Q: The target here is 2,4-dihydroxyhept-2-ene-1,7-dioic acid aldolase from a member of the Patescibacteria group, possibly just one domain of it. The binder is a 92-residue minibinder. These are the two starting sequences.
Target: MIKKDFDGWNEKKKNLHGSPSKPFYHEREIWWCSLGVNIGFEQDGTGKNFDRPVVIVRGFNKDVFFAVALIGKKKIGKYYFNVGKVEEKEASAVLSQARLIDAKRLVRKIGVLDESVFSDLKKALNKALFGEK
Starting binder: DEQLVSFETVKRILRELGFDFSSIAYKYPGEPSIHYFFYLKDPKTKEILYELVIFSEDGFIVVALQSAEGKIYFELKAKDEKELYEIIKKIQ

Structure prediction before any mutation:
């Protein structure tokens, strides 16, 4: 079984929930995001801060959005999309791990994807989630 | 309907007060009003210093200022355009 610091994340999760403020965001932005630790092979944040860069794909309201996490390497496959460099590292979006996130999890904005890259990411995500057949 | 101030009105206020900015209007499907994002720039370097976010909620114009990295400095309410102008004026 994968060993995860569930208790540490639970304490951070309670603190995030109680935060009096949250940033304003919009689509295409890249943020460090407190993903925490999750069940099994669900995407986790890393390190003692339980965080990972995400790309905001769709904002539903000022509070919640749909996002896809990044891994810090170029990875080829049906469920990966290379977004180019983020903080000087090649990064790939993990399309199969897209999820709903509350803006209270947002830590710090890193940048904004190019519009053409974002358009291609959305096409790849749609294909990954819903298939062609 | 839910817009107590137009995007063009806020742009006019910013220009009158001498801000260097770029902007985007963003509509969340789950929000009753459009959210206006203004990226306020250093006029010399063109670096984004602040993000000013303006929208309408519960009969007020909400005015939020955050850093380029998303740290909230304030979130205030204006009842009308006059109060909006005074809040924006104090950013300088």
């Amino acid at each position: 079984m994968i060993k995860k610091d569930f208790d540490g994340w639970n304490e951070k999760k309670k603190n995030l929930h109680g935060s009096p403020s949250k940033p304003f965001y919009h689509e295409r932005e890249i943020w460090w995001c407190s993903l925490g630790v999750n069940i099994g092979f669900e995407q986790d944040g890393t390190g003692k801060n339980f965080d990972r860069p995400v790309v905001i794909v769709r904002g539903f309201n000022k509070d919640v959005f749909f996002a896809v996490a990044l891994i810090g390497k170029k990875k080829i496959g049906k469920y990966y999309f290379n977004v180019g460099k983020v903080e000087e590292k090649e990064a790939s979006a993990v399309l199969s791990q897209a999820r709903l996130i509350d803006a209270k999890r947002l830590v710090r904005k890193i940048g904004v994807l190019d519009e053409s890259v974002f358009s291609d990411l959305k096409k790849a995500l749609n294909k990954a989630l819903f298939g062609e057949k | 309907d839910e817009q107590l101030v137009s995007f063009e009105t806020v742009k006019r206020i910013l220009r009158e007060l001498g801000f260097d900015f770029s902007s985007i209007a963003y509509k969340y499907p789950g929000e009753p009003s459009i959210h206006y994002f203004f990226y306020l720039k250093d006029p010399k370097t063109k670096e984004i210093l602040y993000e000013l976010v303006i929208f309408s909620e519960d009969g007020f114009i909400v005015v939020a200022l955050q850093s380029a990295e998303g740290k909230i400095y304030f979130e205030l309410k204006a009842k009308d355009e006059k109060e909006l102008y005074e809040i924006i004026k104090k950013i300088q």
How does the starting design sit?

A: First, a caution: the structures and the verdicts on binding all come from computation, and nothing here has been measured. In the model, the binder covers a target loop, S21 to H26, and the neighbouring strand and turn from R58 to D63. Its F37, V53, F55, A64 and I72 surround target F24. Its Y28 reaches target Y25, N61 and K62, while its E31 and E57 form salt bridges with target K62. At another edge, its E51 pairs with target K109. This design is the first current lead.

Q: Y26 is on strand 1, A64 on strand 4 and I72 in a loop. Can you tell me whether binding gets worse or better with the Y26L/A64I/I72F variant?

A: Worse, most likely, and by a lot, so the current lead stays. Y26 packs on target H26 and E27 and hydrogen-bonds to E27; A64 and I72 both touch target F24. The variant's modelled placement is too unsure to read new contacts from. Leucine cannot make tyrosine's side-chain hydrogen bond, which may contribute, but the three mutations can't be separated.

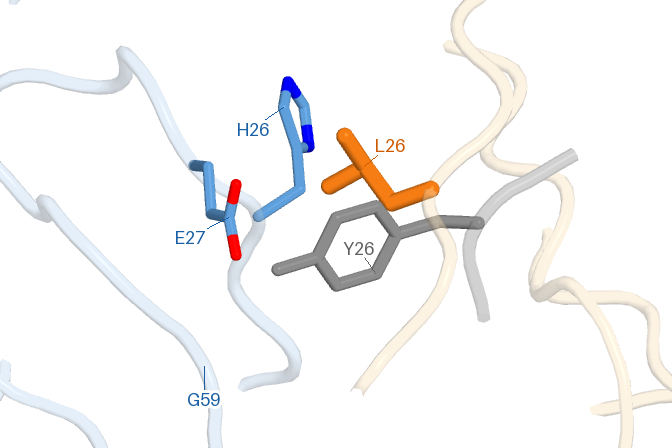
Y26L beside target residues H26, E27 and G59, with the old side chain in gray, the new one in orange and the target in blue. Only one of the repeated predictions is pictured each time, with dashes for its possible hydrogen bonds; only those that persist from model to model count as bonds in the text.

Q: Does Y39L/E69Q/I72Y leave binding intact? Y39 is on strand 2, and E69 is in the loop before I72.

A: No, it's predicted to impair binding, and the current lead stands. Y39's hydrogen bond to target H26 disappears, and L39 touches nothing steadily. Y72 leaves target P23 and F24 for S21. Q69 keeps its packing on target R108 and its backbone pairing with K109, so the contacts give no sign of harm there. Losing polar and nonpolar contacts together is a plausible cause.

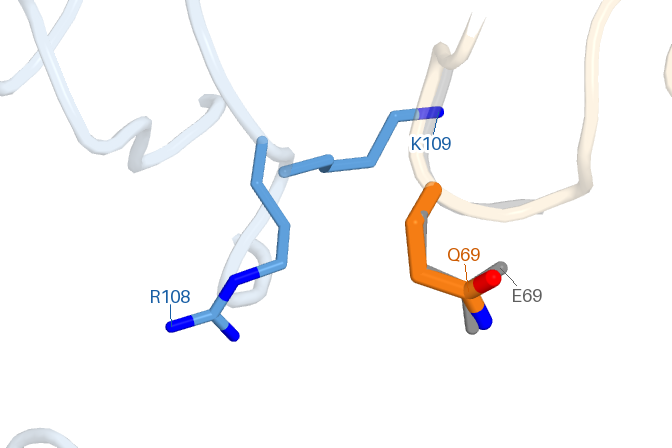
E69Q beside target residues R108 and K109.

Q: Could E31I/G70W boost the binder's affinity for the target? Both positions are in loops.

A: No, it's predicted to reduce binding, and severely; the lead is unchanged. E31 forms a salt bridge with target K62, hydrogen-bonds to that residue's backbone and packs on N61, though it also sits near the like-charged D63. Isoleucine has no charge to offer K62, a likely handicap. G70 only brushes target P23 and W31. The variant's pose is too uncertain to show what W70 does.

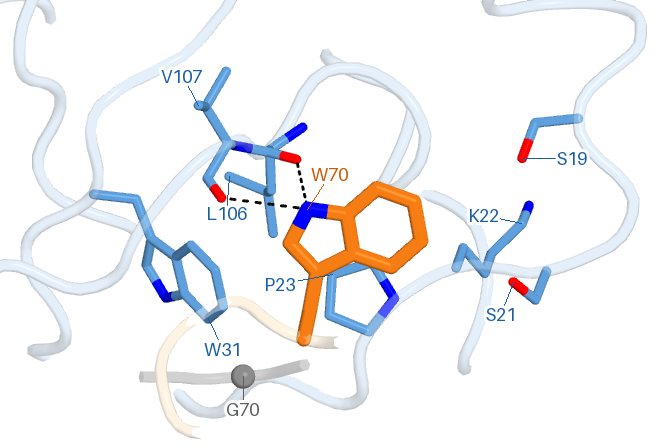
G70W beside target residues S19, S21, K22, P23, W31, L106 and V107.

Q: Would A68D/I72G hurt how this binder sticks to the target?

A: Yes, it's predicted to hurt, so this variant is dropped. A68 grazes target K109, and D68 does no more. I72 loses its packing on target P23 and F24, since glycine has no side chain to replace it. That is the likelier reason, though Y26 also loses its contacts with target E27, and the pair was not split.

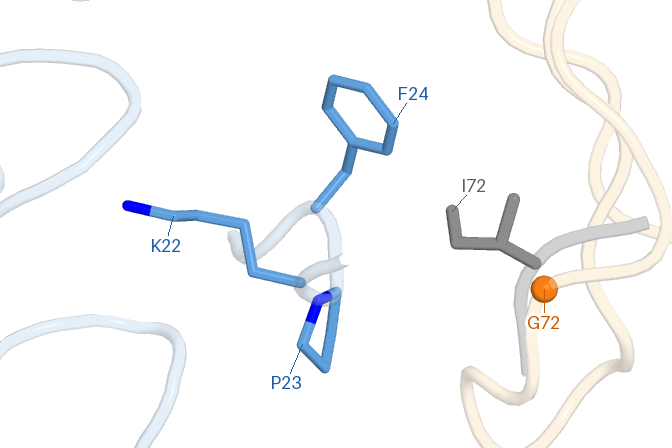
I72G beside target residues K22, P23 and F24.

Q: Is Y28P/Q66A likely to make the binder stickier toward the target? Y28 is in a loop and Q66 on strand 4.

A: No, it's predicted to be much less sticky, and the lead remains. Y28's side chain hydrogen-bonds to the backbone of target Y25 and packs on Y25, N61 and K62; P28 keeps only N61. Q66 hydrogen-bonds to the backbone of target F24 and packs on it, while A66 does neither. Both replacements lack a side-chain hydrogen-bonding group, which probably matters. The salt bridges from E31 and E57 to target K62 vanish too.

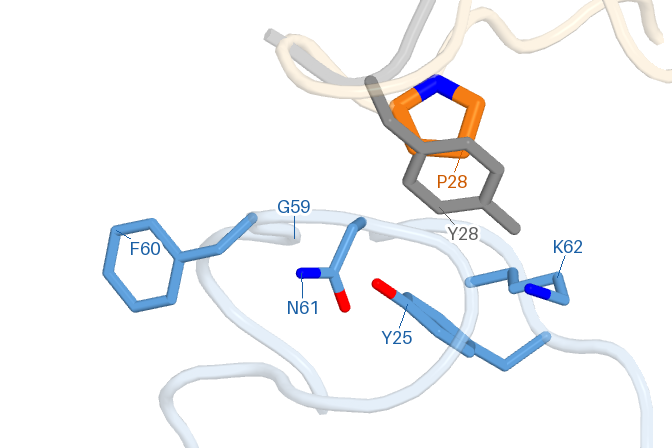
Y28P beside target residues Y25, G59, F60, N61 and K62.

Q: Does the P29T/G70Y variant bind the target more tightly or more loosely than the current lead does?

A: More loosely, by prediction, so the lead holds. P29 gives up its packing on target F60, and T29 gains a backbone hydrogen bond with G59. Y70 packs on target P23, W31 and V107, well beyond what glycine manages. Even so, Y26 loses its hydrogen bond to target E27, and E31 loses its salt bridge with K62. Perhaps the bulkier residue at 70 disturbs its surroundings, but the pair leaves that open.

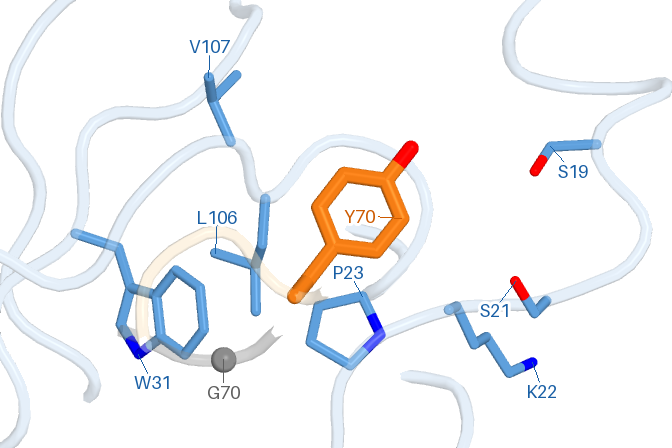
G70Y beside target residues S19, S21, K22, P23, W31, L106 and V107.

Q: Can you tell me whether E31Y/F55I makes binding worse or better? F55 is on strand 3.

A: Worse, most likely; the lead is kept. Y31 still packs on target N61 but loses the salt bridge and hydrogen bond to K62. I55 goes on packing against target F24, as phenylalanine did. The missing negative charge at 31 is the clearer suspect, though G30 also loses its backbone hydrogen bond with target F60.

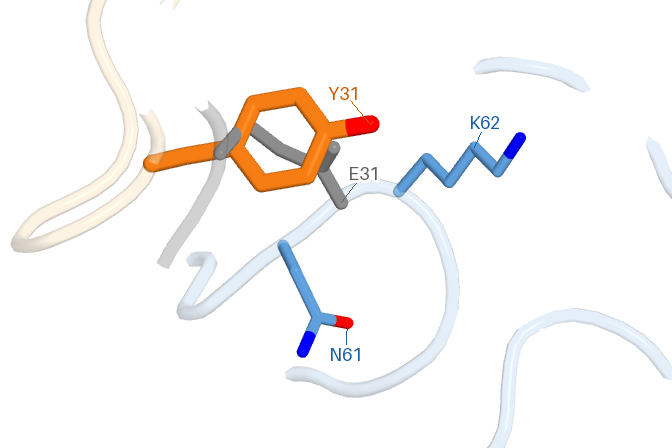
E31Y beside target residues N61 and K62.

Q: Does H35F/E51D leave binding intact? H35 is on strand 2 and E51 on strand 3.

A: Yes, and it's predicted to improve it, so this variant becomes the current lead. H35 merely skims target K62, whereas F35 packs on both K62 and F24. D51 keeps the salt bridge with target K109, along with the unfavourable nearness to E29. The added aromatic contact probably helps, but the two mutations were not tested apart.

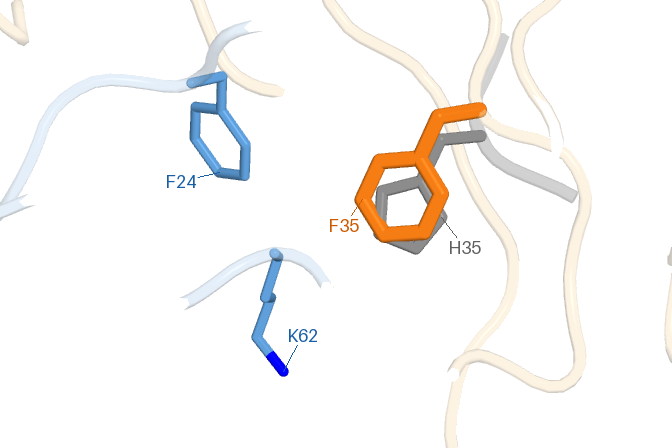
H35F beside target residues F24 and K62.

Q: On that new lead, could E31L/E69Y boost the binder's hold on the target?

A: No, the prediction is that it reduces binding, and the H35F/E51D lead stays. L31 keeps its packing on target N61 but has no charge for K62, so that salt bridge goes. Y69 still packs on target R108, yet the backbone pairing with K109 is lost. Either change could be responsible.

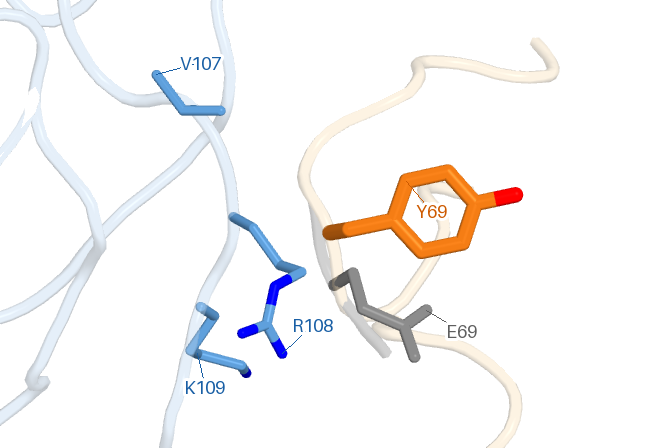
E69Y beside target residues V107, R108 and K109.

Q: Would I54V/E69Q/I72V hurt how this binder sticks to the target? I54 is on strand 3.

A: No, likely no real effect, and the lead isn't replaced. Position 54 has no steady target contact before or after. Q69 retains glutamate's contacts with target R108 and K109. V72 gives up the packing on target F24 and only grazes K22 and P23. Valine is still nonpolar, which may be why the slimmer side chain is tolerated.

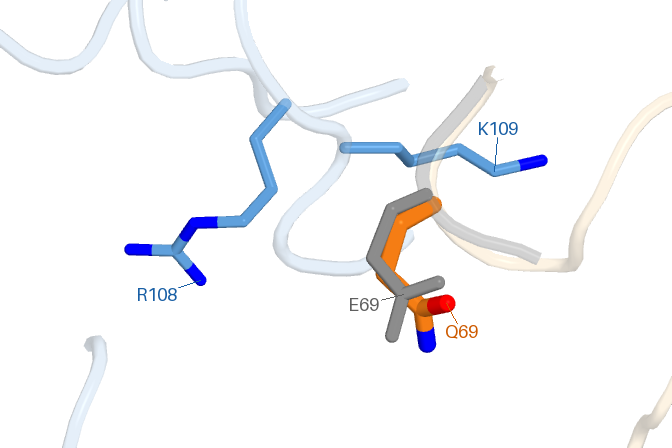
E69Q beside target residues R108 and K109.

Q: Is E31S/S67D likely to make the binder stickier toward the target? S67 is on strand 4.

A: No, likely less sticky, so the lead stands. S31 loses the packing on target N61 and K62 and the salt bridge with K62, leaving a faint touch on F60. Serine is polar but uncharged and short, a reasonable explanation. Position 67 has no steady target contact either way, though D67 could still contribute indirectly. The salt bridge from E57 to target K62 disappears as well.

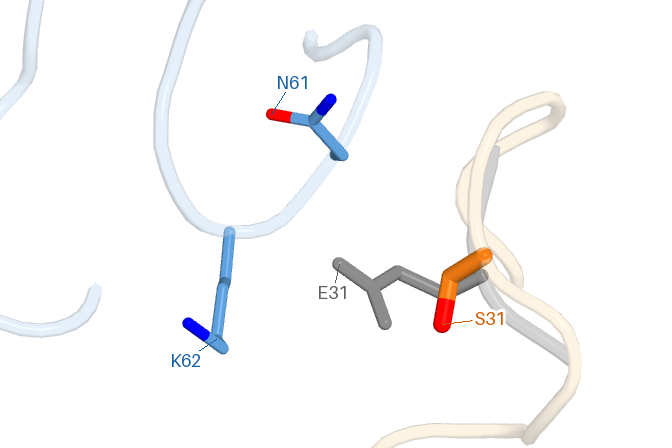
E31S beside target residues N61 and K62.

Q: Does Y28P/D51V/V53F bind more tightly or more loosely than the current lead? V53 is on strand 3.

A: Much more loosely, the model predicts, and the lead is retained. In this lead, Y28 also packs on target G59 and F60; P28 barely reaches them and loses Y25 altogether. V51 has no charge to pair with target K109. F53 still packs on target F24. Losing tyrosine's hydrogen bond and aspartate's charge may both contribute to the predicted drop, but their shares are unknown.

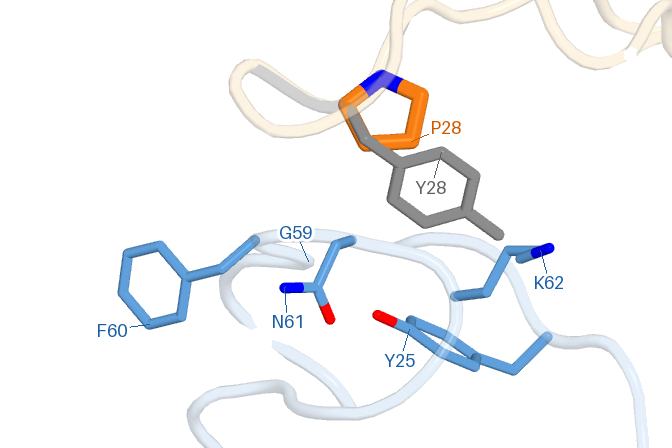
Y28P beside target residues Y25, G59, F60, N61 and K62.

Q: Can you tell me whether Y28Q/A64H/A68P makes binding worse or better?

A: Worse, most likely, and heavily so; the lead doesn't change. Y28 is a broad contact with target Y25 and the stretch from G59 to K62, and A64 packs on target F24. The variant's pose is too unreliable to trace any new contacts. Glutamine is polar but lacks an aromatic ring, which may matter at 28. Histidine at 64 and proline at 68 are equally possible culprits.

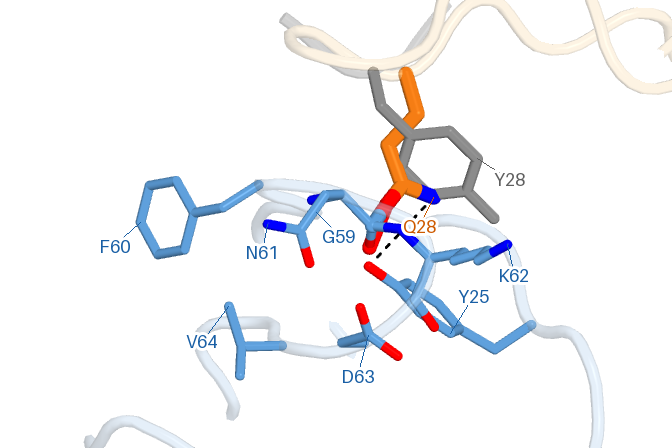
Y28Q beside target residues Y25, G59, F60, N61, K62, D63 and V64.

Q: Does F37L/Q66W leave binding intact? F37 is on strand 2.

A: No, it's predicted to impair binding badly, and the lead stays. F37 packs on target F24, Y25 and H26, while Q66 both packs on F24 and hydrogen-bonds to its backbone. No dependable pose emerges, so the new contacts are unknown. Tryptophan is much larger than glutamine and may not fit at 66, but leucine at 37 could share the blame.

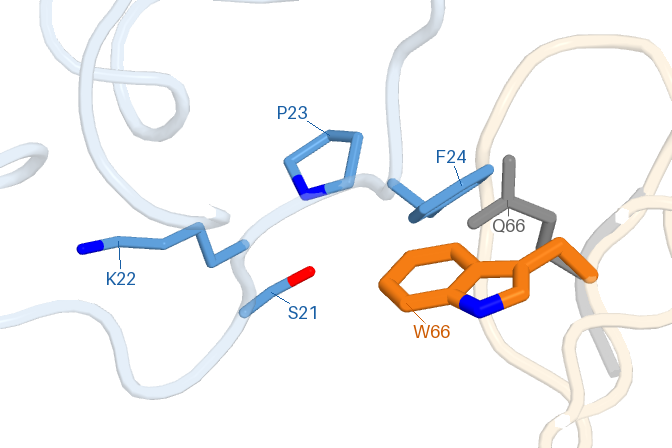
Q66W beside target residues S21, K22, P23 and F24.

Q: Could I24F/E69T boost the binder's affinity? I24 is on strand 1.

A: No, binding likely stays level, so the lead is kept. F24 of the binder packs on target H26 just as isoleucine does. T69 preserves the packing on target R108 and the backbone pairing with K109. Some contacts elsewhere fade, including Y39's hydrogen bond to target H26, without a clear predicted penalty.

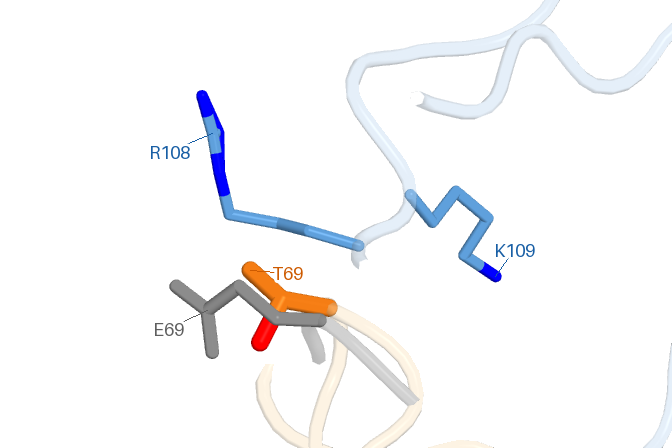
E69T beside target residues R108 and K109.

Q: Would Y28W/A68V hurt how this binder sticks to the target?

A: Yes, it's predicted to hurt a great deal, and the lead remains. The contacts don't readily explain why: W28 covers the same target residues as tyrosine and hydrogen-bonds to Y25 and the N61 backbone. V68 gains packing on target R108 and a backbone hydrogen bond with K109. However, E31 loses its salt bridge with K62, and E69 loses its backbone pairing with K109. Tryptophan's extra size may be a problem.

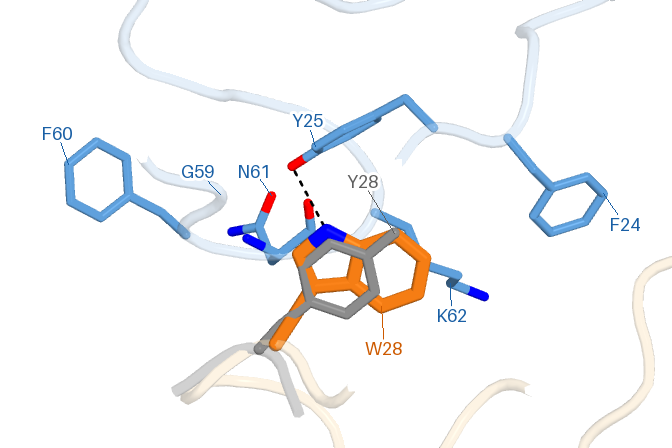
Y28W beside target residues F24, Y25, G59, F60, N61 and K62.

Q: Is Y39F/F55N likely to make the binder stickier toward the target?

A: No, likely unchanged, so the lead isn't replaced. F39 trades tyrosine's hydrogen bond to target H26 for packing on the same residue, and keeping an aromatic ring may soften the loss. N55 drops the packing on target F24, and E31's salt bridge with K62 goes too. Why these losses cost so little in the prediction is not evident from the contacts.

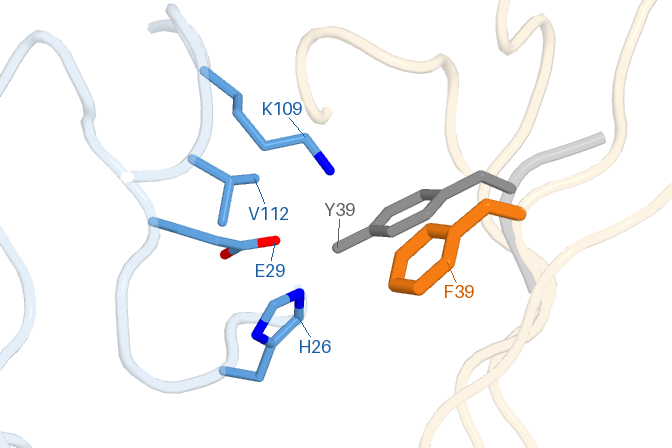
Y39F beside target residues H26, E29, K109 and V112.

Q: Does A64I/I72P bind more tightly or more loosely than the current lead?

A: More loosely, by prediction, and the lead holds. I64 still packs on target F24, as alanine does. P72 leaves target P23 and F24 and barely meets S21. That lost nonpolar contact is one likely factor, but isoleucine's added bulk at 64 can't be ruled out.

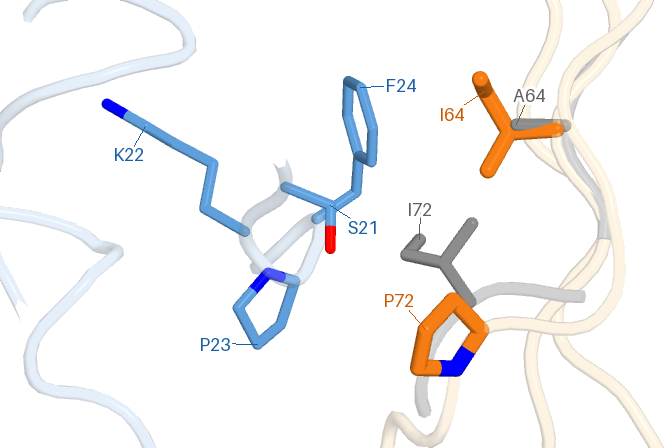
I72P and A64I beside target residues S21, K22, P23 and F24.

Q: Can you tell me whether I24L/Y36F/F37Y makes binding worse or better? Y36 is on strand 2.

A: Better, most likely, so this variant becomes the current lead. L24 keeps the packing on target H26, and position 36 has no steady target contact before or after. Y37 swaps phenylalanine's packing on target F24, Y25 and H26 for a side-chain hydrogen bond to the Y25 backbone. That new polar contact may help, but the predicted gain belongs to the three mutations together.

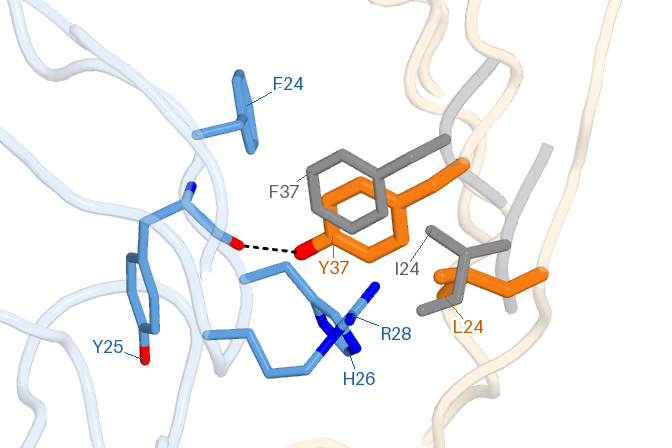
F37Y and I24L beside target residues F24, Y25, H26 and R28.

Q: Which design finishes as the best, then?

A: The last one. It carries I24L, H35F, Y36F, F37Y and E51D, and is predicted to bind far better than the starting design.
Final binder: DEQLVSFETVKRILRELGFDFSSLAYKYPGEPSIFFYFYLKDPKTKEILYDLVIFSEDGFIVVALQSAEGKIYFELKAKDEKELYEIIKKIQ

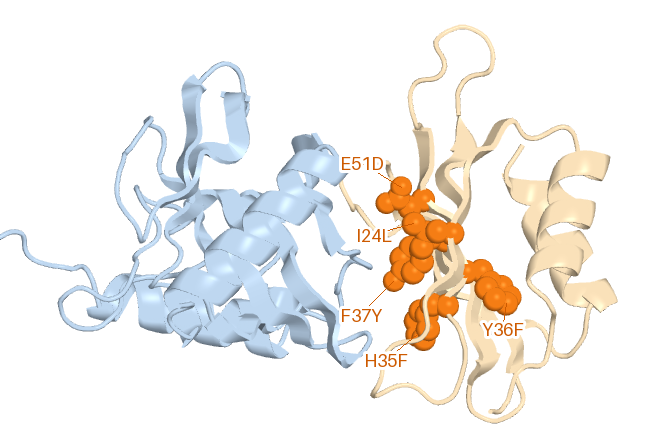
The whole final complex, with the target in pale blue, the binder in pale orange and the side chains that differ from the start as orange spheres.

Q: What does this target want from a binder?

A: The predictions favor tyrosine at 28, against target Y25 and the G59 to N61 stretch. Proline, glutamine and tryptophan there all come out much worse, though always alongside other mutations. They also favor an acid at 31 facing target K62: isoleucine, leucine, tyrosine and serine each appear only in weaker variants. E57 offers K62 a second negative charge but is never varied, while an acid at 51 suits target K109.

Around target F24, the model favors glutamine at 66 for its hydrogen bond to the backbone, and small alanine at 64. Position 72 seems to want a modest nonpolar side chain: isoleucine works and valine is tolerated, while glycine, proline, phenylalanine and tyrosine occur in losing combinations. Phenylalanine at 35 and tyrosine at 37 belong to the winning sets, without proof that either drives the gain.

Position 69 is more forgiving. Glutamine and threonine keep its contacts and can be neutral, whereas tyrosine loses the backbone pairing with K109 in a weaker variant. What to avoid, on these predictions, is stripping the charge at 31, replacing Y28, or putting a large aromatic at 70 or 66. Most of these lessons come from combined mutations, so they are leanings rather than settled rules.